The target is a SnoaL-like domain-containing protein.

Target sequence: MPDATAAAVHEHVRAFNARDLDALMRGFTEDAVWITGTTTVRGHAALTELFAGAMAELLPTLTVQSLLAGTDRAACQLVETLTVAGEQRICSIAGFYELRDGRIASAKIYREGSADV

Starting nanobody, numbered sequentially along its chain: EVQLVESGGGVVQPGGSLRLSCAASGFIFKNYLMEWVRQAPGKGPEWVSSINGGLGIRLYADSVKGRFTISRDNSKNTLYLQMNSLRPEDTALYYCARGLYSTGKDYRSYFAYSSQGTLVTVSS

Here is the predicted structure of the unmutated complex.
Amino acid sequence: MPDATAAAVHEHVRAFNARDLDALMRGFTEDAVWITGTTTVRGHAALTELFAGAMAELLPTLTVQSLLAGTDRAACQLVETLTVAGEQRICSIAGFYELRDGRIASAKIYREGSADV
Amino acid sequence: EVQLVESGGGVVQPGGSLRLSCAASGFIFKNYLMEWVRQAPGKGPEWVSSINGGLGIRLYADSVKGRFTISRDNSKNTLYLQMNSLRPEDTALYYCARGLYSTGKDYRSYFAYSSQGTLVTVSS
Repeated sequence: MPDATAAAVHEHVRAFNARDLDALMRGFTEDAVWITGTTTVRGHAALTELFAGAMAELLPTLTVQSLLAGTDRAACQLVETLTVAGEQRICSIAGFYELRDGRIASAKIYREGSADV
Repeated sequence: EVQLVESGGGVVQPGGSLRLSCAASGFIFKNYLMEWVRQAPGKGPEWVSSINGGLGIRLYADSVKGRFTISRDNSKNTLYLQMNSLRPEDTALYYCARGLYSTGKDYRSYFAYSSQGTLVTVSS
């Protein structure tokens, strides 16, 4: 169901930008995995901590540039806008998502300019 | 008590490399934005690089982009700065700093220093 898969990714972005941690976490399966570089975060407790911290730092805002959705997988190009030392910084992100039961079960995140992966 | 201890500075020739370390204690390291700041002789502090605790955000001042790499090892409570292609203008006292865990507003006003820094001298 590509429409439902795309909607799940768009809802993730909306909840993040709204700083709505409860809504954000409802979009994840209980055993969800979030991978950035060599760091893997598993399960709701650890993901809640991850996103609570992220929402509080650097004023991040995500904009979807492009989204390709299949039945239970999606690839997304995003722009992340941050505030660093009083200046706006822009980062490019590619995210690869796997869904289960309409919720994100795993995400692999690539950040342009990262040396980790 | 928050403690940050820098090491790895020294004297190198232009084009050389150094790796700085910052040993952190007294807080849950993995939860904090960590940063490198430098102060050249006779100048004010200059932000160099930041790395967040979880999302893989790594940011660099334009003057060091492509030459410096920030990293961290949360299991060792250690922050790193790999400095390549060093230039005389990189000569400075380098400090690590802890950003605030819970706010992203004007994080410069939330820097905490608890160290003496490590001196990097790049001389031709």

Nothing here is measured; every structure and outcome is a computed prediction.

Problem: The first step combines N31Y and S102F. The binder's Asn31 grazes target Glu49 and Glu57, while its Ser102 has no steady contact. How would you describe the impact on binding?

Solution: Strongly negative, the prediction says. The variant cannot be placed reliably on the target, so no contacts explain the loss. Both edits are dropped.

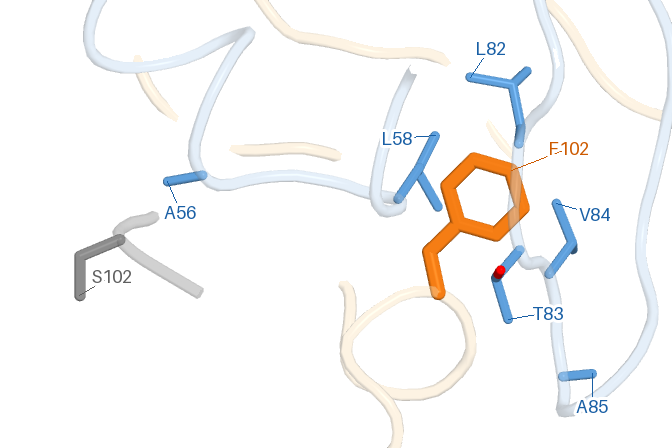
S102F, overlaid on the earlier pose near target Leu82 and Val84, with the old side chain gray, the new one orange and target residues blue. Only one of the repeated predictions is pictured each time, with dashes for its possible hydrogen bonds; the description keeps to bonds found in a majority of the models.

Problem: Next come Y32K, N52F and T103R. Binder Tyr32 and Asn52 brush target Glu57, and binder Thr103 has no regular partner. Does this variant bind less well than the starting design?

Solution: No, it is predicted to bind better, and becomes the best design so far. The pose shifts, and binder Phe52 rests against target Gly53, Ala54 and Leu58. Those small glycine and alanine residues plausibly leave room for a ring on the helix. Binder Lys32 and Arg103 make no steady contact, but may share the credit.

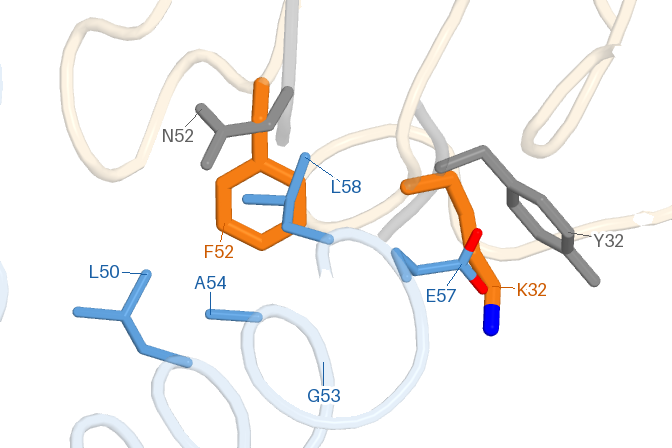
N52F and Y32K beside target Gly53, Ala54, Glu57 and Leu58.

Problem: Consider G56R with A112D. Binder Gly56 skims target Thr36, Arg111, Ser114 and Asp116; binder Ala112 has no lasting contact. If built, would this variant beat the best design so far?

Solution: Probably not; it is predicted to fall short. Binder Arg56 lies against target Thr36, hydrogen-bonds to Thr39 and forms a salt bridge with Asp116. The cost may lie elsewhere: binder Leu55 loses target Trp34, and binder Lys65 nears the similarly charged target Arg89.

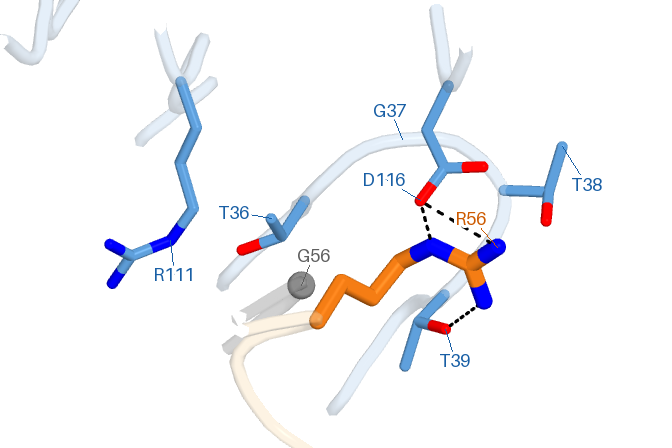
G56R among target Thr36, Thr39 and Asp116.

Problem: F52N and R103T restore two original residues, alongside G56N. Binder Phe52 covers the target helix, Gly56 makes only glancing contact and Arg103 has no steady partner. Does the set help, hurt or do neither?

Solution: It hurts predicted binding. Binder Asn56 meets target Thr36, but binder Asn52 only grazes target Glu57. That supports a role for the lost ring without isolating it.

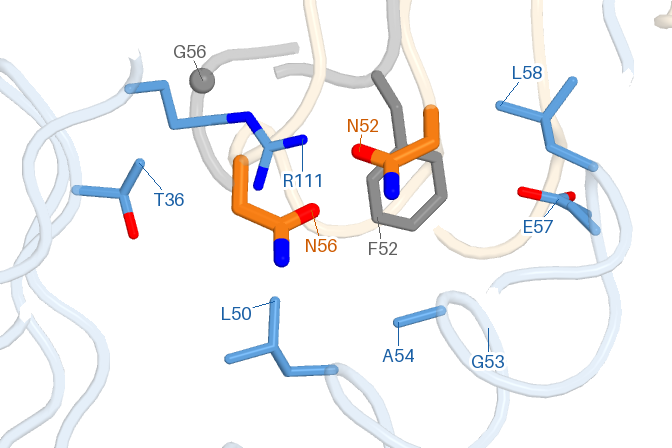
G56N and F52N with target Thr36, Ala54, Glu57 and Leu58.

Problem: G56W and I57Q replace the binder's lightly engaged Gly56 and its Ile57, which leans on target Leu82 and Arg111. Is binding better or worse than in the best design so far?

Solution: Worse, as modelled. Binder Trp56 hardly reaches target Arg111, and binder Gln57 keeps Arg111 but loses Leu82. A polar amide is probably a poor partner for that leucine.

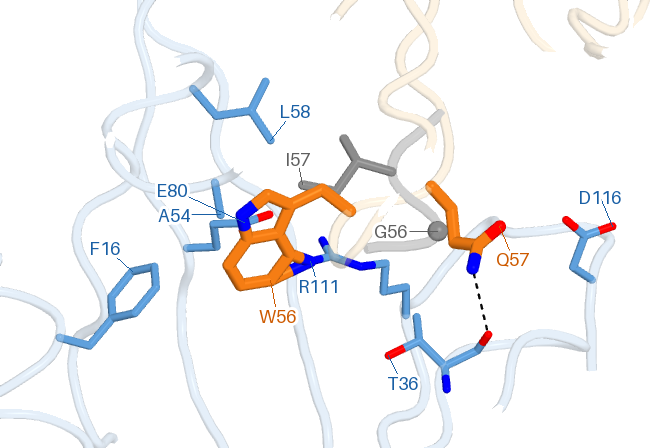
G56W and I57Q near target Thr36 and Arg111, with the old binder overlaid on the new pose.

Problem: Now G56W joins G53S and L59E. Binder Gly53 brushes target Thr39, binder Gly56 skims the surface nearby, and binder Leu59 sits against target Val84 and Arg89. What is the impact on binding?

Solution: Negative, according to the prediction. Binder Ser53 gains a backbone hydrogen bond with target Thr39, and binder Trp56 a hydrogen bond with target Ser114. However, binder Glu59 loses target Val84, and binder Leu55 loses target Trp34 and its backbone bond to Arg111. These losses may outweigh the gains.

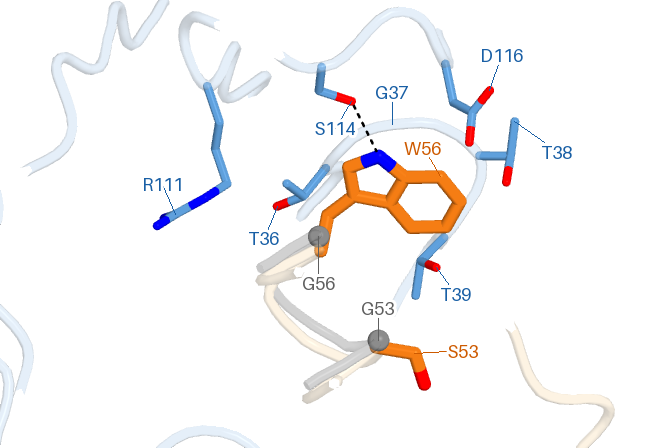
G56W and G53S beside target Thr36, Thr39, Ser114 and Asp116.

Problem: Take S50V and I57E. Binder Ser50 just reaches target Val84, while binder Ile57 contacts target Leu82 and Arg111. Does this variant bind less well than the best design so far?

Solution: Yes, far less well in the prediction, with no dependable pose. Placing a charge against target Leu82 could be costly, but so could the valine, and there are no contacts to settle it.

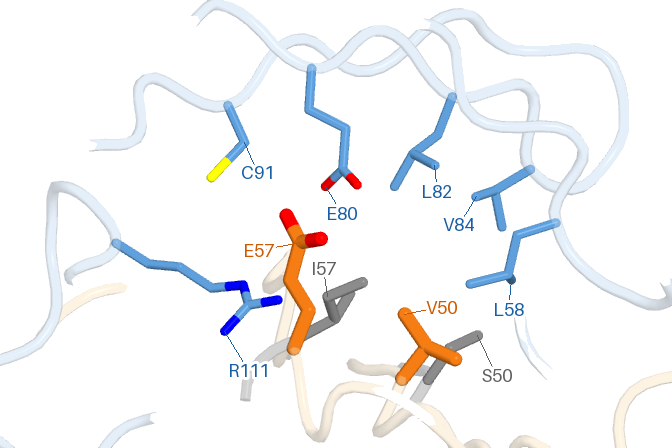
I57E and S50V with target Glu80, Leu82, Val84 and Arg111.

Problem: This step makes L55I and R58I. Binder Leu55 nestles against target Trp34 and Leu50, with a backbone hydrogen bond to Arg111. Binder Arg58 forms a salt bridge with target Asp116. Would the variant, once built, outdo the best design so far?

Solution: Probably not; it is predicted to fall far short. No trustworthy pose emerges. Removing the charge and moving a side-chain branch closer to the backbone are both plausible causes.

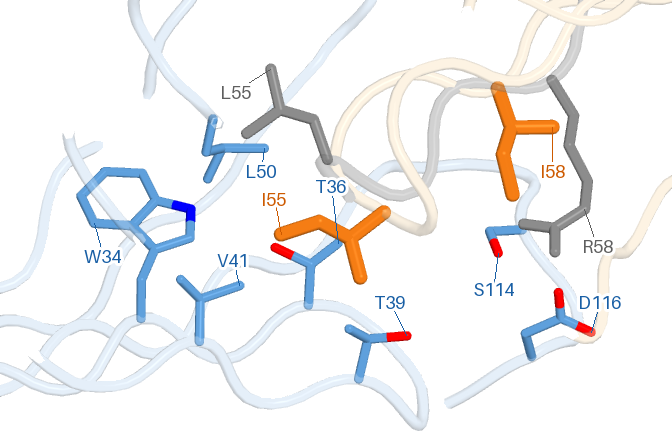
L55I and R58I near target Trp34, Leu50 and Asp116.

Problem: F52Y and I57Y put tyrosine where binder Phe52 covers the target helix and binder Ile57 meets target Leu82 and Arg111. Rate the pair: helps, hurts or neutral?

Solution: Neutral for predicted binding, so neither is kept. Binder Tyr52 retains the ring's contacts and hydrogen-bonds to the backbone of target Leu50 and Ala54. Binder Tyr57 adds target Leu58, Pro60 and a hydrogen bond to Glu80. Such bonds may only repay the cost of stripping water from the hydroxyls.

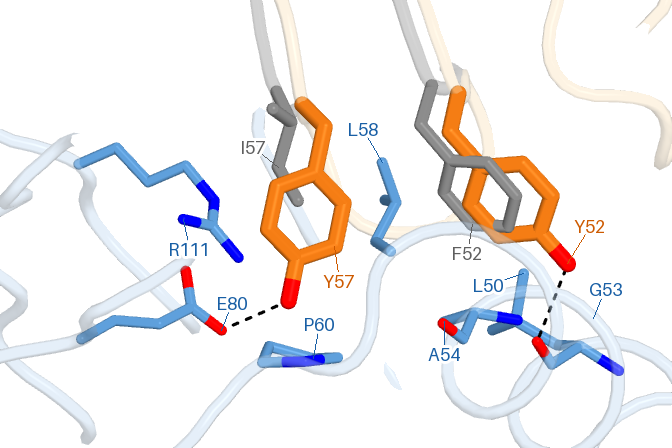
I57Y and F52Y among target Leu50, Ala54, Leu58 and Glu80.

Problem: I28L, L55V and I57L all swap one hydrophobic residue for another. Binder Ile28 has no steady contact, while binder Leu55 touches target Trp34, Leu50 and Arg111, and binder Ile57 touches target Leu82 and Arg111. Do they leave binding better or worse?

Solution: Worse, by prediction. Binder Leu28 stays unengaged and binder Leu57 adds target Leu58. Binder Val55 gains a backbone hydrogen bond to target Thr36 but loses Trp34. Valine, like isoleucine, branches next to the backbone, a shape that may fit poorly here.

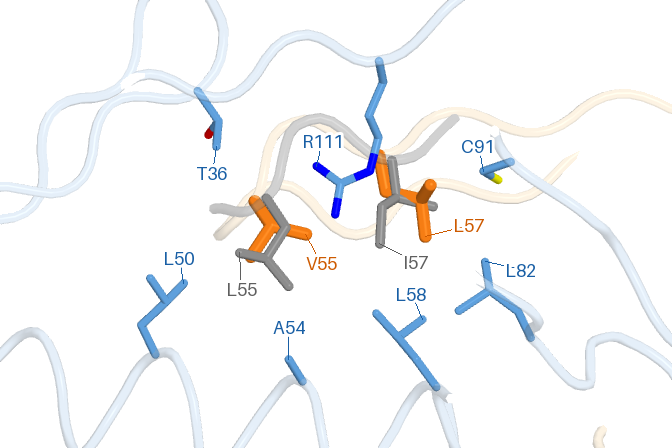
L55V and I57L beside target Thr36, Leu50, Leu58 and Leu82.

Problem: Next are I28H and L100R. Binder Ile28 lacks a stable partner, and binder Leu100 grazes target Glu57. How would you describe their effect on binding?

Solution: Negligible, the prediction suggests, and both are dropped. Binder His28 hydrogen-bonds to target Glu49, while binder Arg100 still only grazes target Glu57 despite their opposite charges. Competition from water may make the new bond worth little.

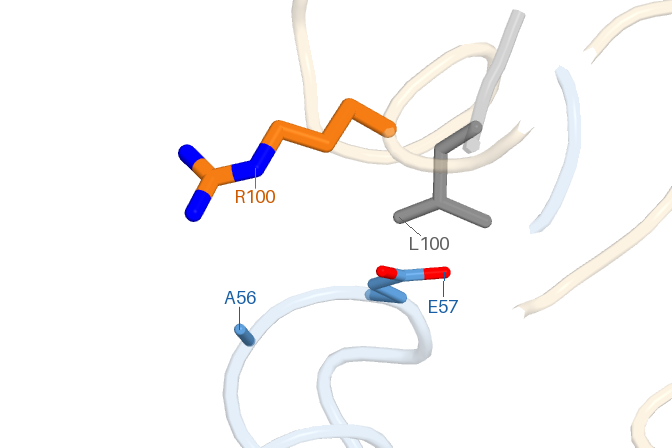
L100R near target Ala56 and Glu57, with the old binder overlaid on the new pose.

Problem: G56R returns, now with G53E. Both binder glycines touch the target lightly, Gly53 at Thr39 and Gly56 around Thr36 and Asp116. Does this variant bind less well than the best design so far?

Solution: No, it is predicted to bind better, and both edits carry forward. Binder Arg56 lies along target Thr36 and Thr39 and pairs with Asp116, while binder Glu53 only brushes Thr39. The salt bridge is a tempting explanation, but it also forms in the losing variant with A112D, and both variants lose target Trp34. The accompanying edit apparently matters.

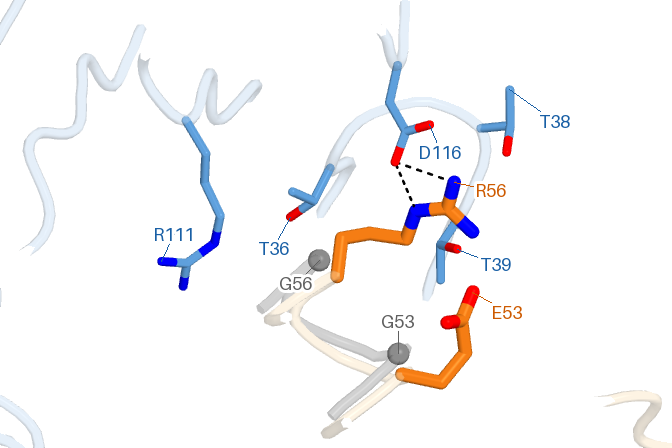
G56R and G53E with target Thr36, Thr39 and Asp116.

Problem: I28L and F29Y alter binder Ile28 and Phe29, neither in steady contact with the target. If made, would this variant beat the best design so far?

Solution: Most likely yes; predicted binding improves and both edits stay. Neither new residue engages the target steadily, yet target Glu57 gains a backbone hydrogen bond with binder Leu33 and a salt bridge with binder Arg98. The edits may act indirectly, by adjusting their loop.

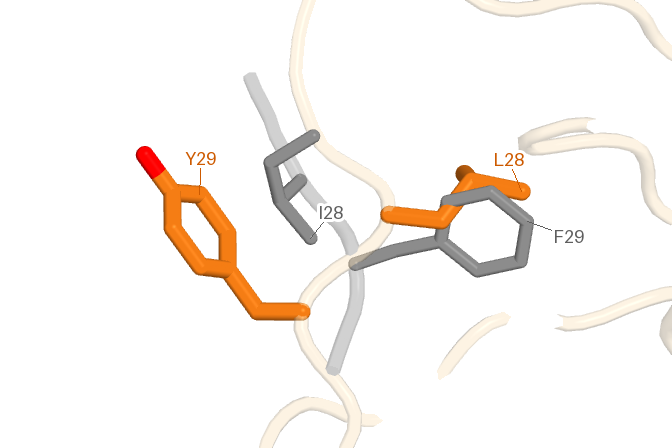
I28L and F29Y, with the old binder overlaid on the new pose and no target residue close enough to draw.

Problem: Try L55Y, G99K and Y110V. Binder Leu55 contacts target Leu50 and Arg111, while binder Gly99 and Tyr110 graze target Glu57 and Ala85, respectively. Helpful, harmful or neutral?

Solution: Neutral, as computed, so none is kept. Binder Tyr55 adds target Phe51, Ala54 and Leu58, but binder Ile57 loses target Leu82, perhaps cancelling the gain. Binder Lys99 still only grazes the target, and Val110 has no steady contact.

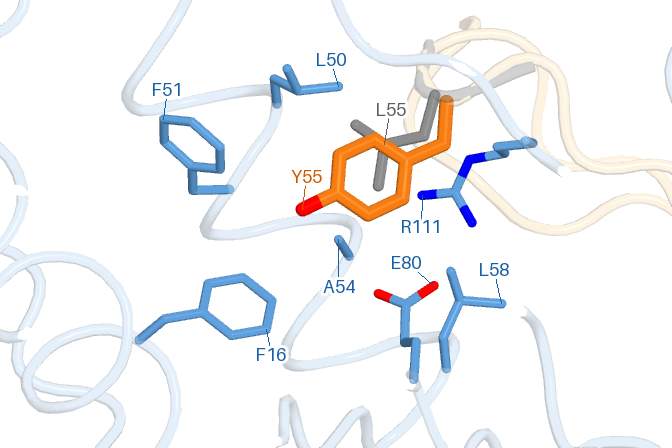
L55Y among target Leu50, Phe51, Ala54, Leu58 and Arg111.

Problem: I57L is paired with G99Y. Binder Ile57 rests on target Leu82 and Arg111, and binder Gly99 skims target Glu57. Does binding end up better or worse than in the best design so far?

Solution: Neither; predicted binding is about equal, and the edits are dropped. Binder Leu57 keeps both partners and adds target Leu58, while binder Tyr99 finds no steady contact. Leucine seems an adequate substitute here.

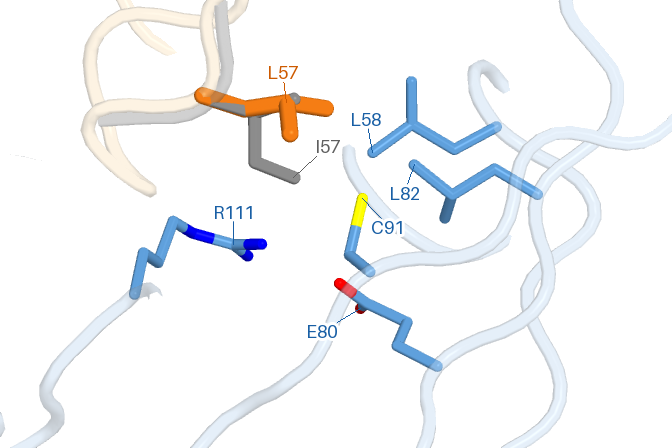
I57L beside target Leu58, Leu82 and Arg111.

The best design overall carries I28L, F29Y, Y32K, N52F, G53E, G56R and T103R, and is predicted to bind far better than the starting nanobody.

Final sequence: EVQLVESGGGVVQPGGSLRLSCAASGFLYKNKLMEWVRQAPGKGPEWVSSIFEGLRIRLYADSVKGRFTISRDNSKNTLYLQMNSLRPEDTALYYCARGLYSRGKDYRSYFAYSSQGTLVTVSS

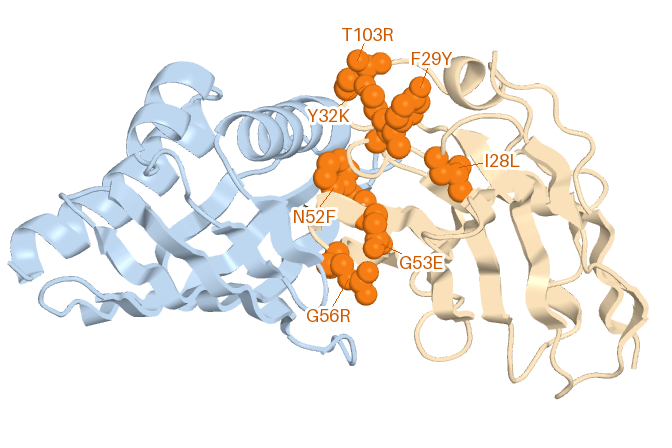
The final complex, with the target pale blue, the binder pale orange and side chains that differ from the start as orange spheres.

So what does this target want? The predictions favor a hydrophobic center, with an aromatic ring at binder position 52 against target Gly53, Ala54 and Leu58. Binder position 55 suits leucine, or perhaps tyrosine, touching target Leu50 and keeping the backbone bond to Arg111. Binder position 57 suits a largely nonpolar side chain against target Leu82, while binder Trp47 and Leu59 cover target Val84 and Arg89.

Around that center, they favor well-placed positive charges. In the final model, binder Arg56 pairs with target Asp116, and binder Arg98 and Arg103 with target Glu57, which also takes a backbone hydrogen bond from binder Leu33.

They disfavor binders with valine or isoleucine at 55, tryptophan at 56, glutamine or glutamate at 57, or isoleucine in place of Arg58, although each of these comes with other edits. Extra contacts alone do not ensure better predicted binding, especially when they displace existing ones.